# Substitutions in a minibinder against a Puia peroxiredoxin family protein

Our target was a peroxiredoxin family protein from Puia sp.

Target sequence: MGYVTHLIYTPLIAFMALAAETFAQGTPPPAAIMPDFTFRTAPGKTLTPADIPRDKPALIVFVDVDCDHCRQAVQEMNDSAVLLSRVHLYIASLAAAPQLKAFAGKYGPRLKAEWLSDPDARNMVRFNPVRYPAMFLYSPDKRLLDYEDNVETIFRIERSIRAFRRL

Starting minibinder: SRKKEREMREAIRRLRAQKDEVEDLGDEELEDLYEFALEVADMYEEAVDGGEDPEDVAFLAEELEKLLGKLPLMKEELKKARARR

Computed backbone of the complex, before any changes:
């Protein structure tokens, strides 16, 4: 990792950042920093990035409760609940709060997650997911570590979570 | 069950004995998986010793069994890859 602190000179960092933005033409890459958001969690209560504790990574997942792949993803996460205790877990949906609560109880009962209803898409658009399920893994500093938007590739997020403990 | 618990504790002892072998193979994914398996093993023993809900103990046992099955497969593939070189 000396390349980040010493061997990644300004021209190399600038070139890689520019190249990533340039080559993501049809689908822009996810933002490198956690977007500013405000989920309404209960009357008079909100969740913002500042409310996420900085003691471990955060995993923010967007699901559609009517999507079979999203049901599968939540069931896979539920089976991996032990690993996911290593992150602050947030699962957001455009579904209204009662529907999301029913979905959570049916498919994710072992998950220690905050389930976030976003029916007007105010927060979802800040992440700009291309397809569901969309999974954004952030460091405690709120920098993007990994992103997956396919139920078949959830194992890559799990691999990234295991790798973070080493770092 | 007591038989299942004894088999699991024996499997955990065998898991813990693999530390040097895992380190010698030097594969980061294998090391990350091994360390997670050790963490789950610790959680399992703490849950059993603390008399936690049998369903929670069973869930930890299932997770640990999956990890104990994955580790030998990864080790074997890495050994085969190195032997071909």
């Amino acid at each position: 990792m000396g390349y980040v602190t010493h061997l990644i000179y300004t021209p190399l960092i600038a070139f890689m950042a520019l190249a990533a933005e340039t080559f993501a033409q049809g689908t822009p890459p996810p933002a490198a920093i956690m977007p500013d958001f405000t989920f309404r969690t209960a009357p008079g209560k909100t969740l913002t990035p500042a409310d996420i504790p900085r003691d471990k990574p955060a995993l923010i997942v967007f699901v559609d409760v009517d999507c079979d792949h999203c049901r599968q993803a939540v069931q896979e996460m539920n089976d991996s609940a032990v690993l996911l205790s290593r992150v602050h877990l947030y699962i957001a949906s455009l579904a209204a709060a009662p529907q999301l609560k029913a979905f959570a109880g049916k498919y994710g009962p072992r998950l220690k997650a905050e389930w976030l209803s976003d029916p007007d898409a105010r927060n979802m658009v800040r992440f700009n997911p291309v397809r569901y399920p969309a999974m954004f893994l952030y460091s405690p500093d709120k920098r993007l570590l990994d992103y997956e938007d396919n139920v078949e590739t959830i194992f890559r997020i799990e691999r990234s979570i295991r790798a973070f403990r080493r770092l | 069950s007591r038989k299942k618990e004894r088999e699991m504790r024996e499997a955990i002892r065998r898991l813990r004995a693999q530390k040097d072998e895992v380190e010698d193979l030097g594969d980061e994914e294998l090391e990350d998986l091994y360390e997670f398996a050790l963490e789950v093993a610790d959680m399992y023993e703490e849950a059993v010793d603390g008399g936690e809900d049998p369903e929670d103990v069973a869930f930890l046992a299932e997770e640990l069994e999956k990890l104990l099955g994955k580790l030998p497969l990864m080790k074997e593939e890495l050994k085969k890859a190195r032997a071909r070189r």

Every structure and outcome here was computed, and none was confirmed by experiment.

## D32F

We began with D32F, which was predicted to bind far worse than the starting design. The binder's Asp32, on helix 2, had formed a salt bridge with the target's Arg166 and rested against Arg162 and Ala163. Phenylalanine brought bulk without charge, and the complex could no longer be modelled with confidence.

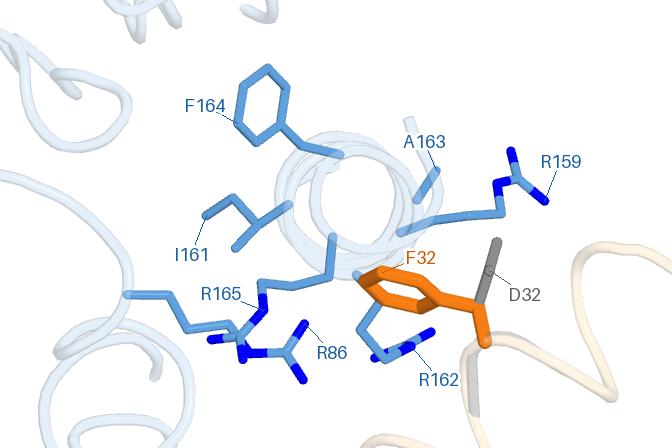
D32F near the target's Arg162, Ala163 and Arg165, with the old side chain gray, the new one orange and target residues blue. Throughout, dashed lines are the polar contacts of just the one model drawn; the text goes by what most predictions agree on, which may be fewer bonds.

## D32S and L33N

Together, D32S and L33N ranked far lower than the starting design, still our incumbent, and gave no reliable pose. Serine removed the charge that had paired with the target's Arg166, while asparagine replaced a leucine lying against its Arg162. Either substitution could have been responsible.

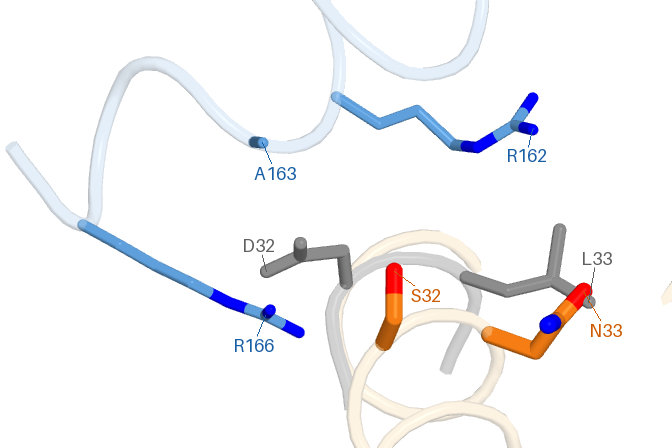
D32S and L33N with the target's Arg162, Ala163 and Arg166.

## E63D

On helix 3, E63D was predicted to be very harmful. The binder's Glu63 had leaned on the target's Val82, and with aspartate the placement became uncertain. Since the charge was preserved, shorter reach or aspartate's poorer fit to a helix may have been the cause.

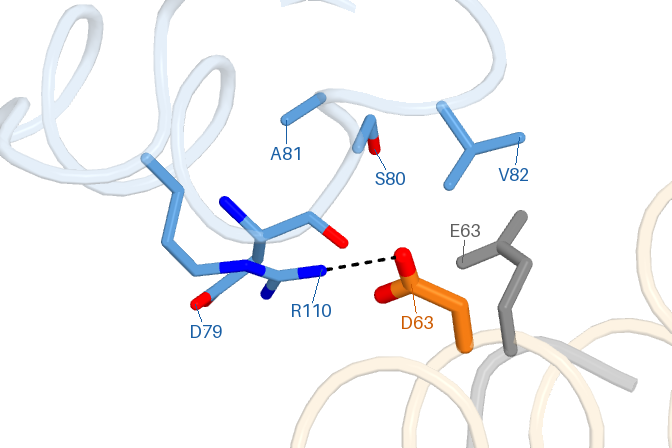
E63D with the target's Ser80, Ala81 and Val82.

## M74D

The substitution M74D was predicted to bind better and became the incumbent. Neither methionine nor aspartate made a lasting contact with the target from this binder loop, so the contacts left the gain unexplained.

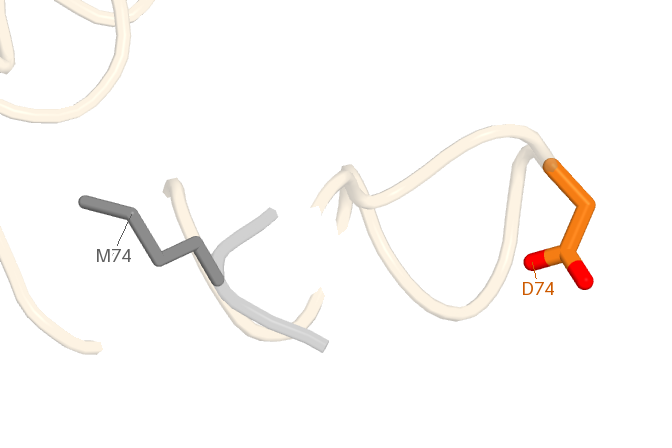
M74D, with no target residue near enough to draw.

## F59E and E77K

Adding F59E and E77K made the design far inferior by the score, with no dependable pose. The binder's Phe59, on helix 3, had covered the target's Ala81, Val82 and Arg110, whereas Glu77, on helix 4, had no stable partner. Losing the ring from a partly nonpolar patch was the likelier cause, though this step could not separate the two.

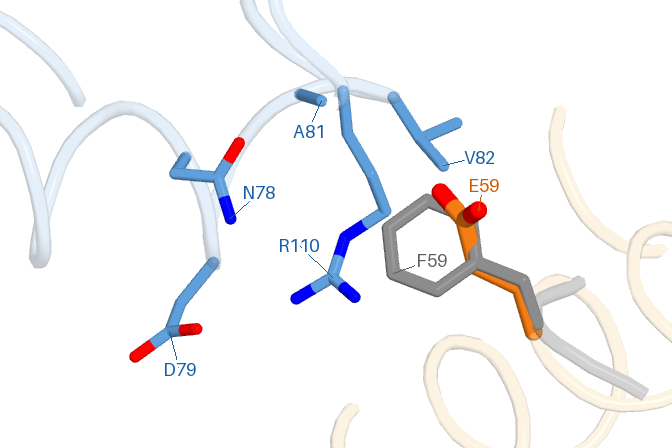
F59E with the target's Ala81, Val82 and Arg110.

## D32N

Next came D32N, which ranked far lower. The binder's Asn32 still touched the target's Arg162 but lost Ala163 and the salt bridge to Arg166. The pose shifted, the binder's Glu28 let go of Arg166, and its Glu29 stopped packing against Arg159. Because asparagine is nearly the shape of aspartate, we can infer that the negative charge helped hold this stretch of helix in place.

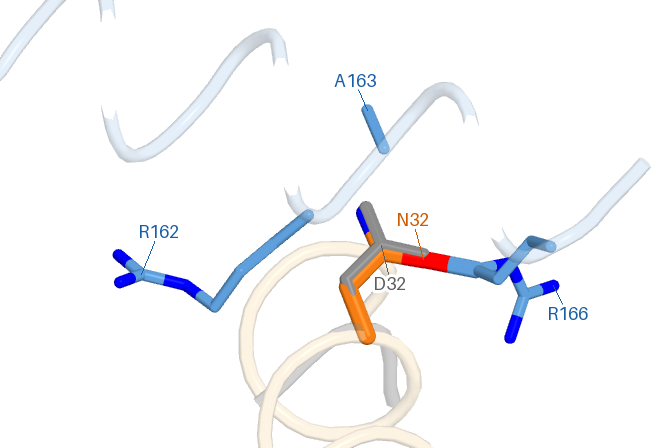
D32N with the target's Arg162, Ala163 and Arg166.

## D32A and F59E

The combination of D32A and F59E was predicted to bind much worse. It removed both the carboxylate facing the target's Arg166 and the ring over its Ala81 and Val82. No trustworthy pose emerged, and we could not divide the loss between them.

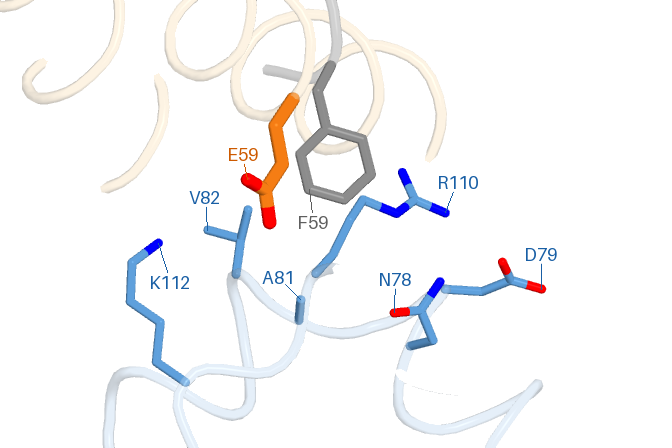
F59E with the target's Ala81, Val82 and Arg110.

## F36Y

With F36Y, the design was markedly inferior by the score. The binder's Phe36, on helix 2, had nestled among the target's Val82, Leu83, Arg86 and Arg162. Tyrosine kept only Arg162 of these and formed a hydrogen bond to the target's Glu158, while the binder's Glu35 gained a salt bridge to Arg165. The new polar contacts apparently could not repay the lost packing.

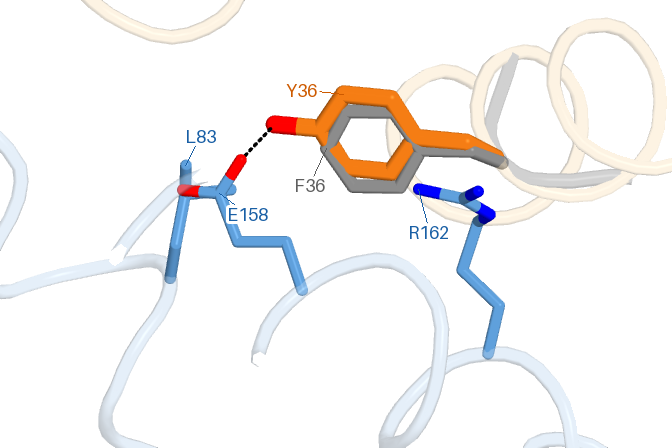
F36Y with the target's Leu83, Glu158 and Arg162.

## E28T

E28T was predicted to be harmless but no help, so the incumbent stayed. The binder's Glu28, on helix 2, had touched the target's Arg166 and made a salt bridge with it, and threonine did neither. That bridge seemed dispensable, perhaps because the binder's Asp32 could serve the same arginine.

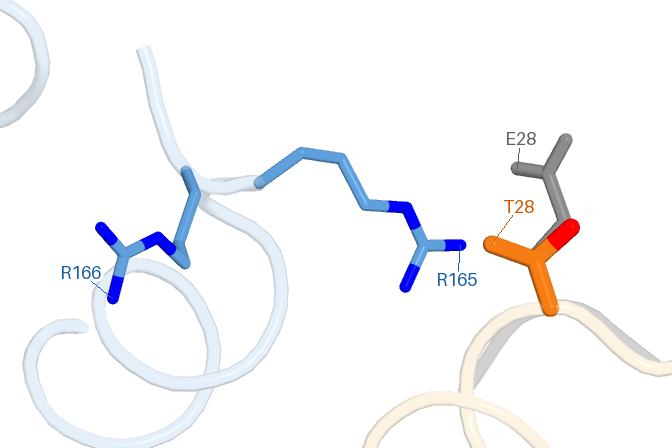
E28T with the target's Arg165 and Arg166.

## D32W

The substitution D32W ranked far below the incumbent and left the binder without a convincing placement. Tryptophan could not pair with the target's Arg166 as aspartate had. Its bulk may have added to the trouble, but missing charge was what all the replacements here shared.

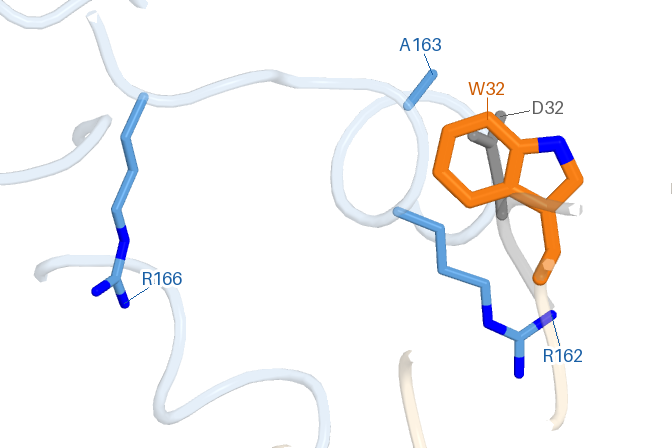
D32W with the target's Arg162, Ala163 and Arg166.

## E63L

For E63L, the prediction was much worse binding and an uncertain pose. Leucine might have seemed a natural partner for the target's Val82, which the binder's Glu63 had touched. Taken with the aspartate result, this suggested that the position needed both glutamate's length and its polar tip.

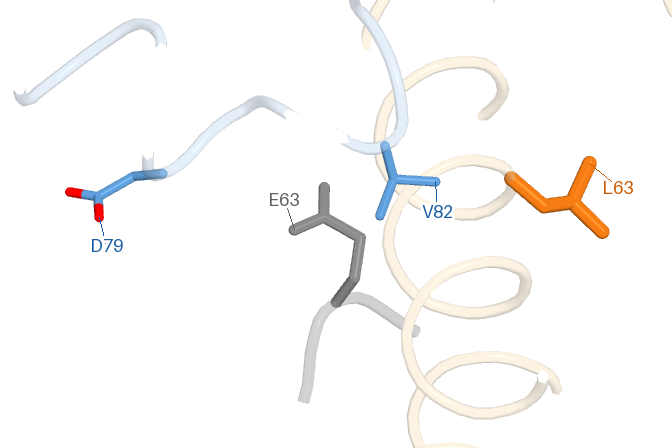
E63L with the target's Asp79 and Val82.

## E62F

E62F was predicted to be helpful and joined M74D in the incumbent. On helix 3, the binder's Glu62 had made no persistent contact, whereas phenylalanine lay against the target's Asp79. Next door, the binder's Glu63 gained packing against Ser80 and hydrogen bonds to the backbone of Val82 and Leu83. The ring may have seated the helix more snugly, and removing an acid near Asp79 may also have eased repulsion.

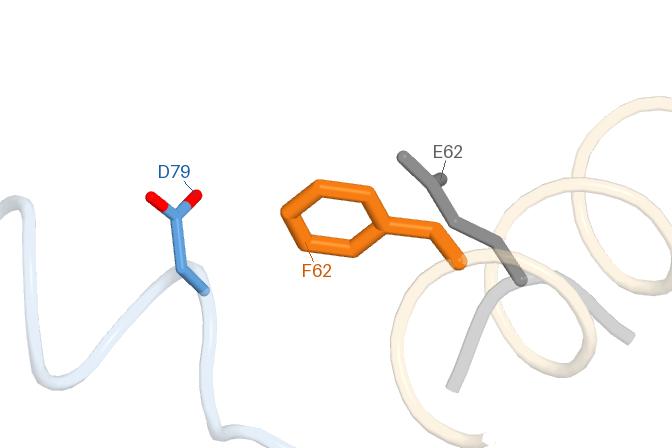
E62F with the target's Asp79.

## F36K

The design carrying F36K ranked far lower, and its pose could not be trusted. Lysine put a flexible, positive side chain where the binder's ring had met the target's Val82, Leu83, Arg86 and Arg162. As with tyrosine, lost nonpolar packing was a plausible cause, here perhaps compounded by repulsion from the arginines.

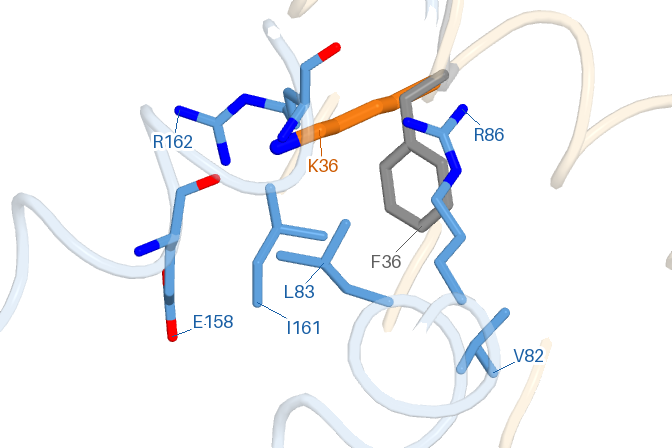
F36K with the target's Val82, Leu83, Arg86 and Arg162.

## E46A

E46A left the ranking essentially unchanged and was not kept. Neither side chain at this helix 2 position engaged the target steadily, so trimming the glutamate had no contact to disturb.

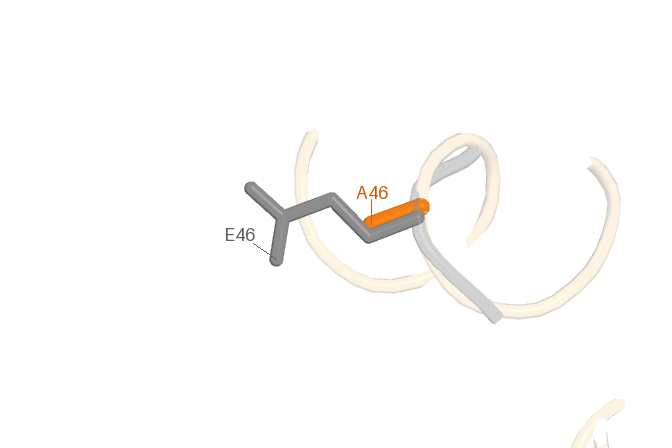
E46A, with no target residue near enough to draw.

## R2E and L67N

The pair R2E and L67N was superior by the score, and both were carried forward. Binder position 2, on helix 1, had no regular target contact before or after. On helix 3, Asn67 just grazed the target's Arg162, where leucine had held no contact, and the binder's Lys66 gained a hydrogen bond to the target's Ser80. That bond may have contributed, as may a more negative binder facing an arginine-rich site, but neither substitution was tested alone.

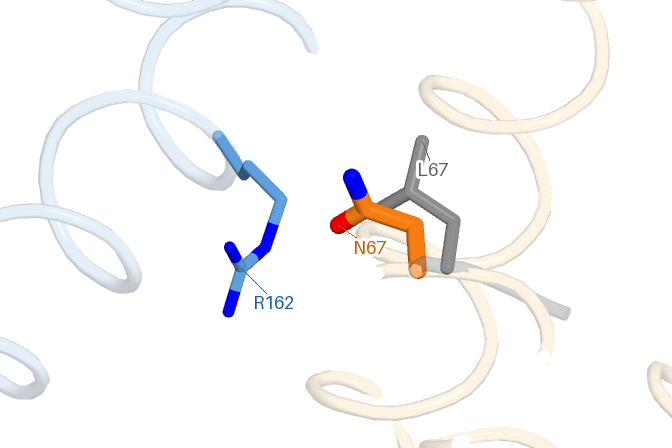
L67N with the target's Arg162.

## F62S

F62S was predicted to bind far worse than the new incumbent. Serine lost the ring's contact with the target's Asp79, and the binder's Glu63 lost its hydrogen bond to the backbone of the target's Val82. Serine carries no charge, so Phe62 had probably offered useful packing beyond any relief from repulsion.

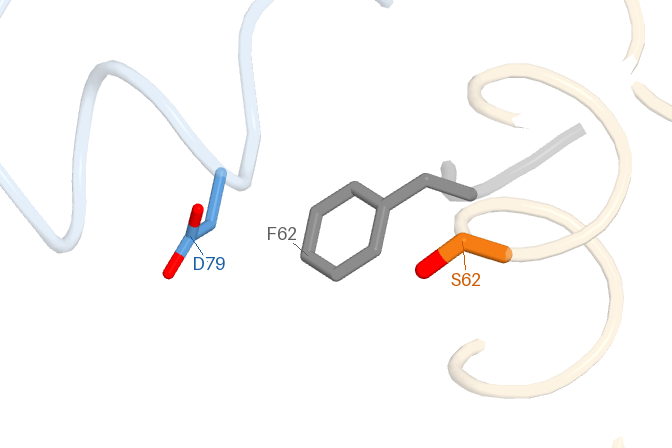
F62S with the target's Asp79.

## F62E

Restoring the original residue with F62E also ranked far lower. The glutamate again held no contact, leaving binder position 62 without its packing against the target's Asp79. This supported the inference that the ring itself mattered.

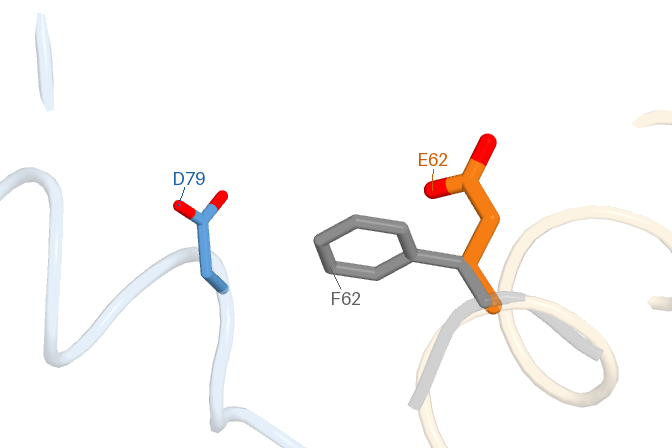
F62E with the target's Asp79.

## The resulting design and what the target favored

The best design carried R2E, E62F, L67N and M74D. It was predicted to bind far better than the start, with a confidently modelled interface.

Final minibinder: SEKKEREMREAIRRLRAQKDEVEDLGDEELEDLYEFALEVADMYEEAVDGGEDPEDVAFLAFELEKNLGKLPLDKEELKKARARR

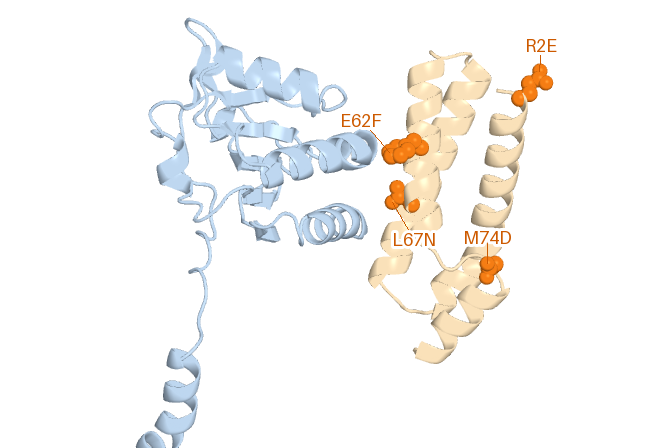
The whole final complex, with the target pale blue, the binder pale orange and side chains that differ from the start as orange spheres.

Along binder helix 2, the predictions favored acids facing the target's arginines. Asp32, paired with Arg166, tolerated none of the neutral replacements tried alone. Glu29 and Glu39 bridged to Arg159 and Arg86 but were never varied, while Glu28 could be spared. Position 36 favored phenylalanine among the target's Val82, Leu83, Arg86 and Arg162, with the binder's Leu33 and Met43 adding packing on either side.

Along helix 3, the predictions favored phenylalanine at 62 against the target's Asp79, and glutamate at 63, which hydrogen bonded to the backbone of Ala81, Val82 and Leu83. The binder's Lys66 bonded to Ser80 and the backbone of Asp79. Its Phe59 covered Asp79, Ala81, Val82 and Arg110 and looked worth keeping, although it was only ever changed alongside another residue.

In sum, the predictions favored a binder with acids toward the target's arginines, phenylalanines on the patch from Asp79 to Arg86, and a glutamate reaching the backbone there. They argued against removing the charge at binder position 32, adding a hydroxyl or positive charge at 36, trading the ring at 62 for a small polar or acidic side chain, and making 63 shorter or nonpolar.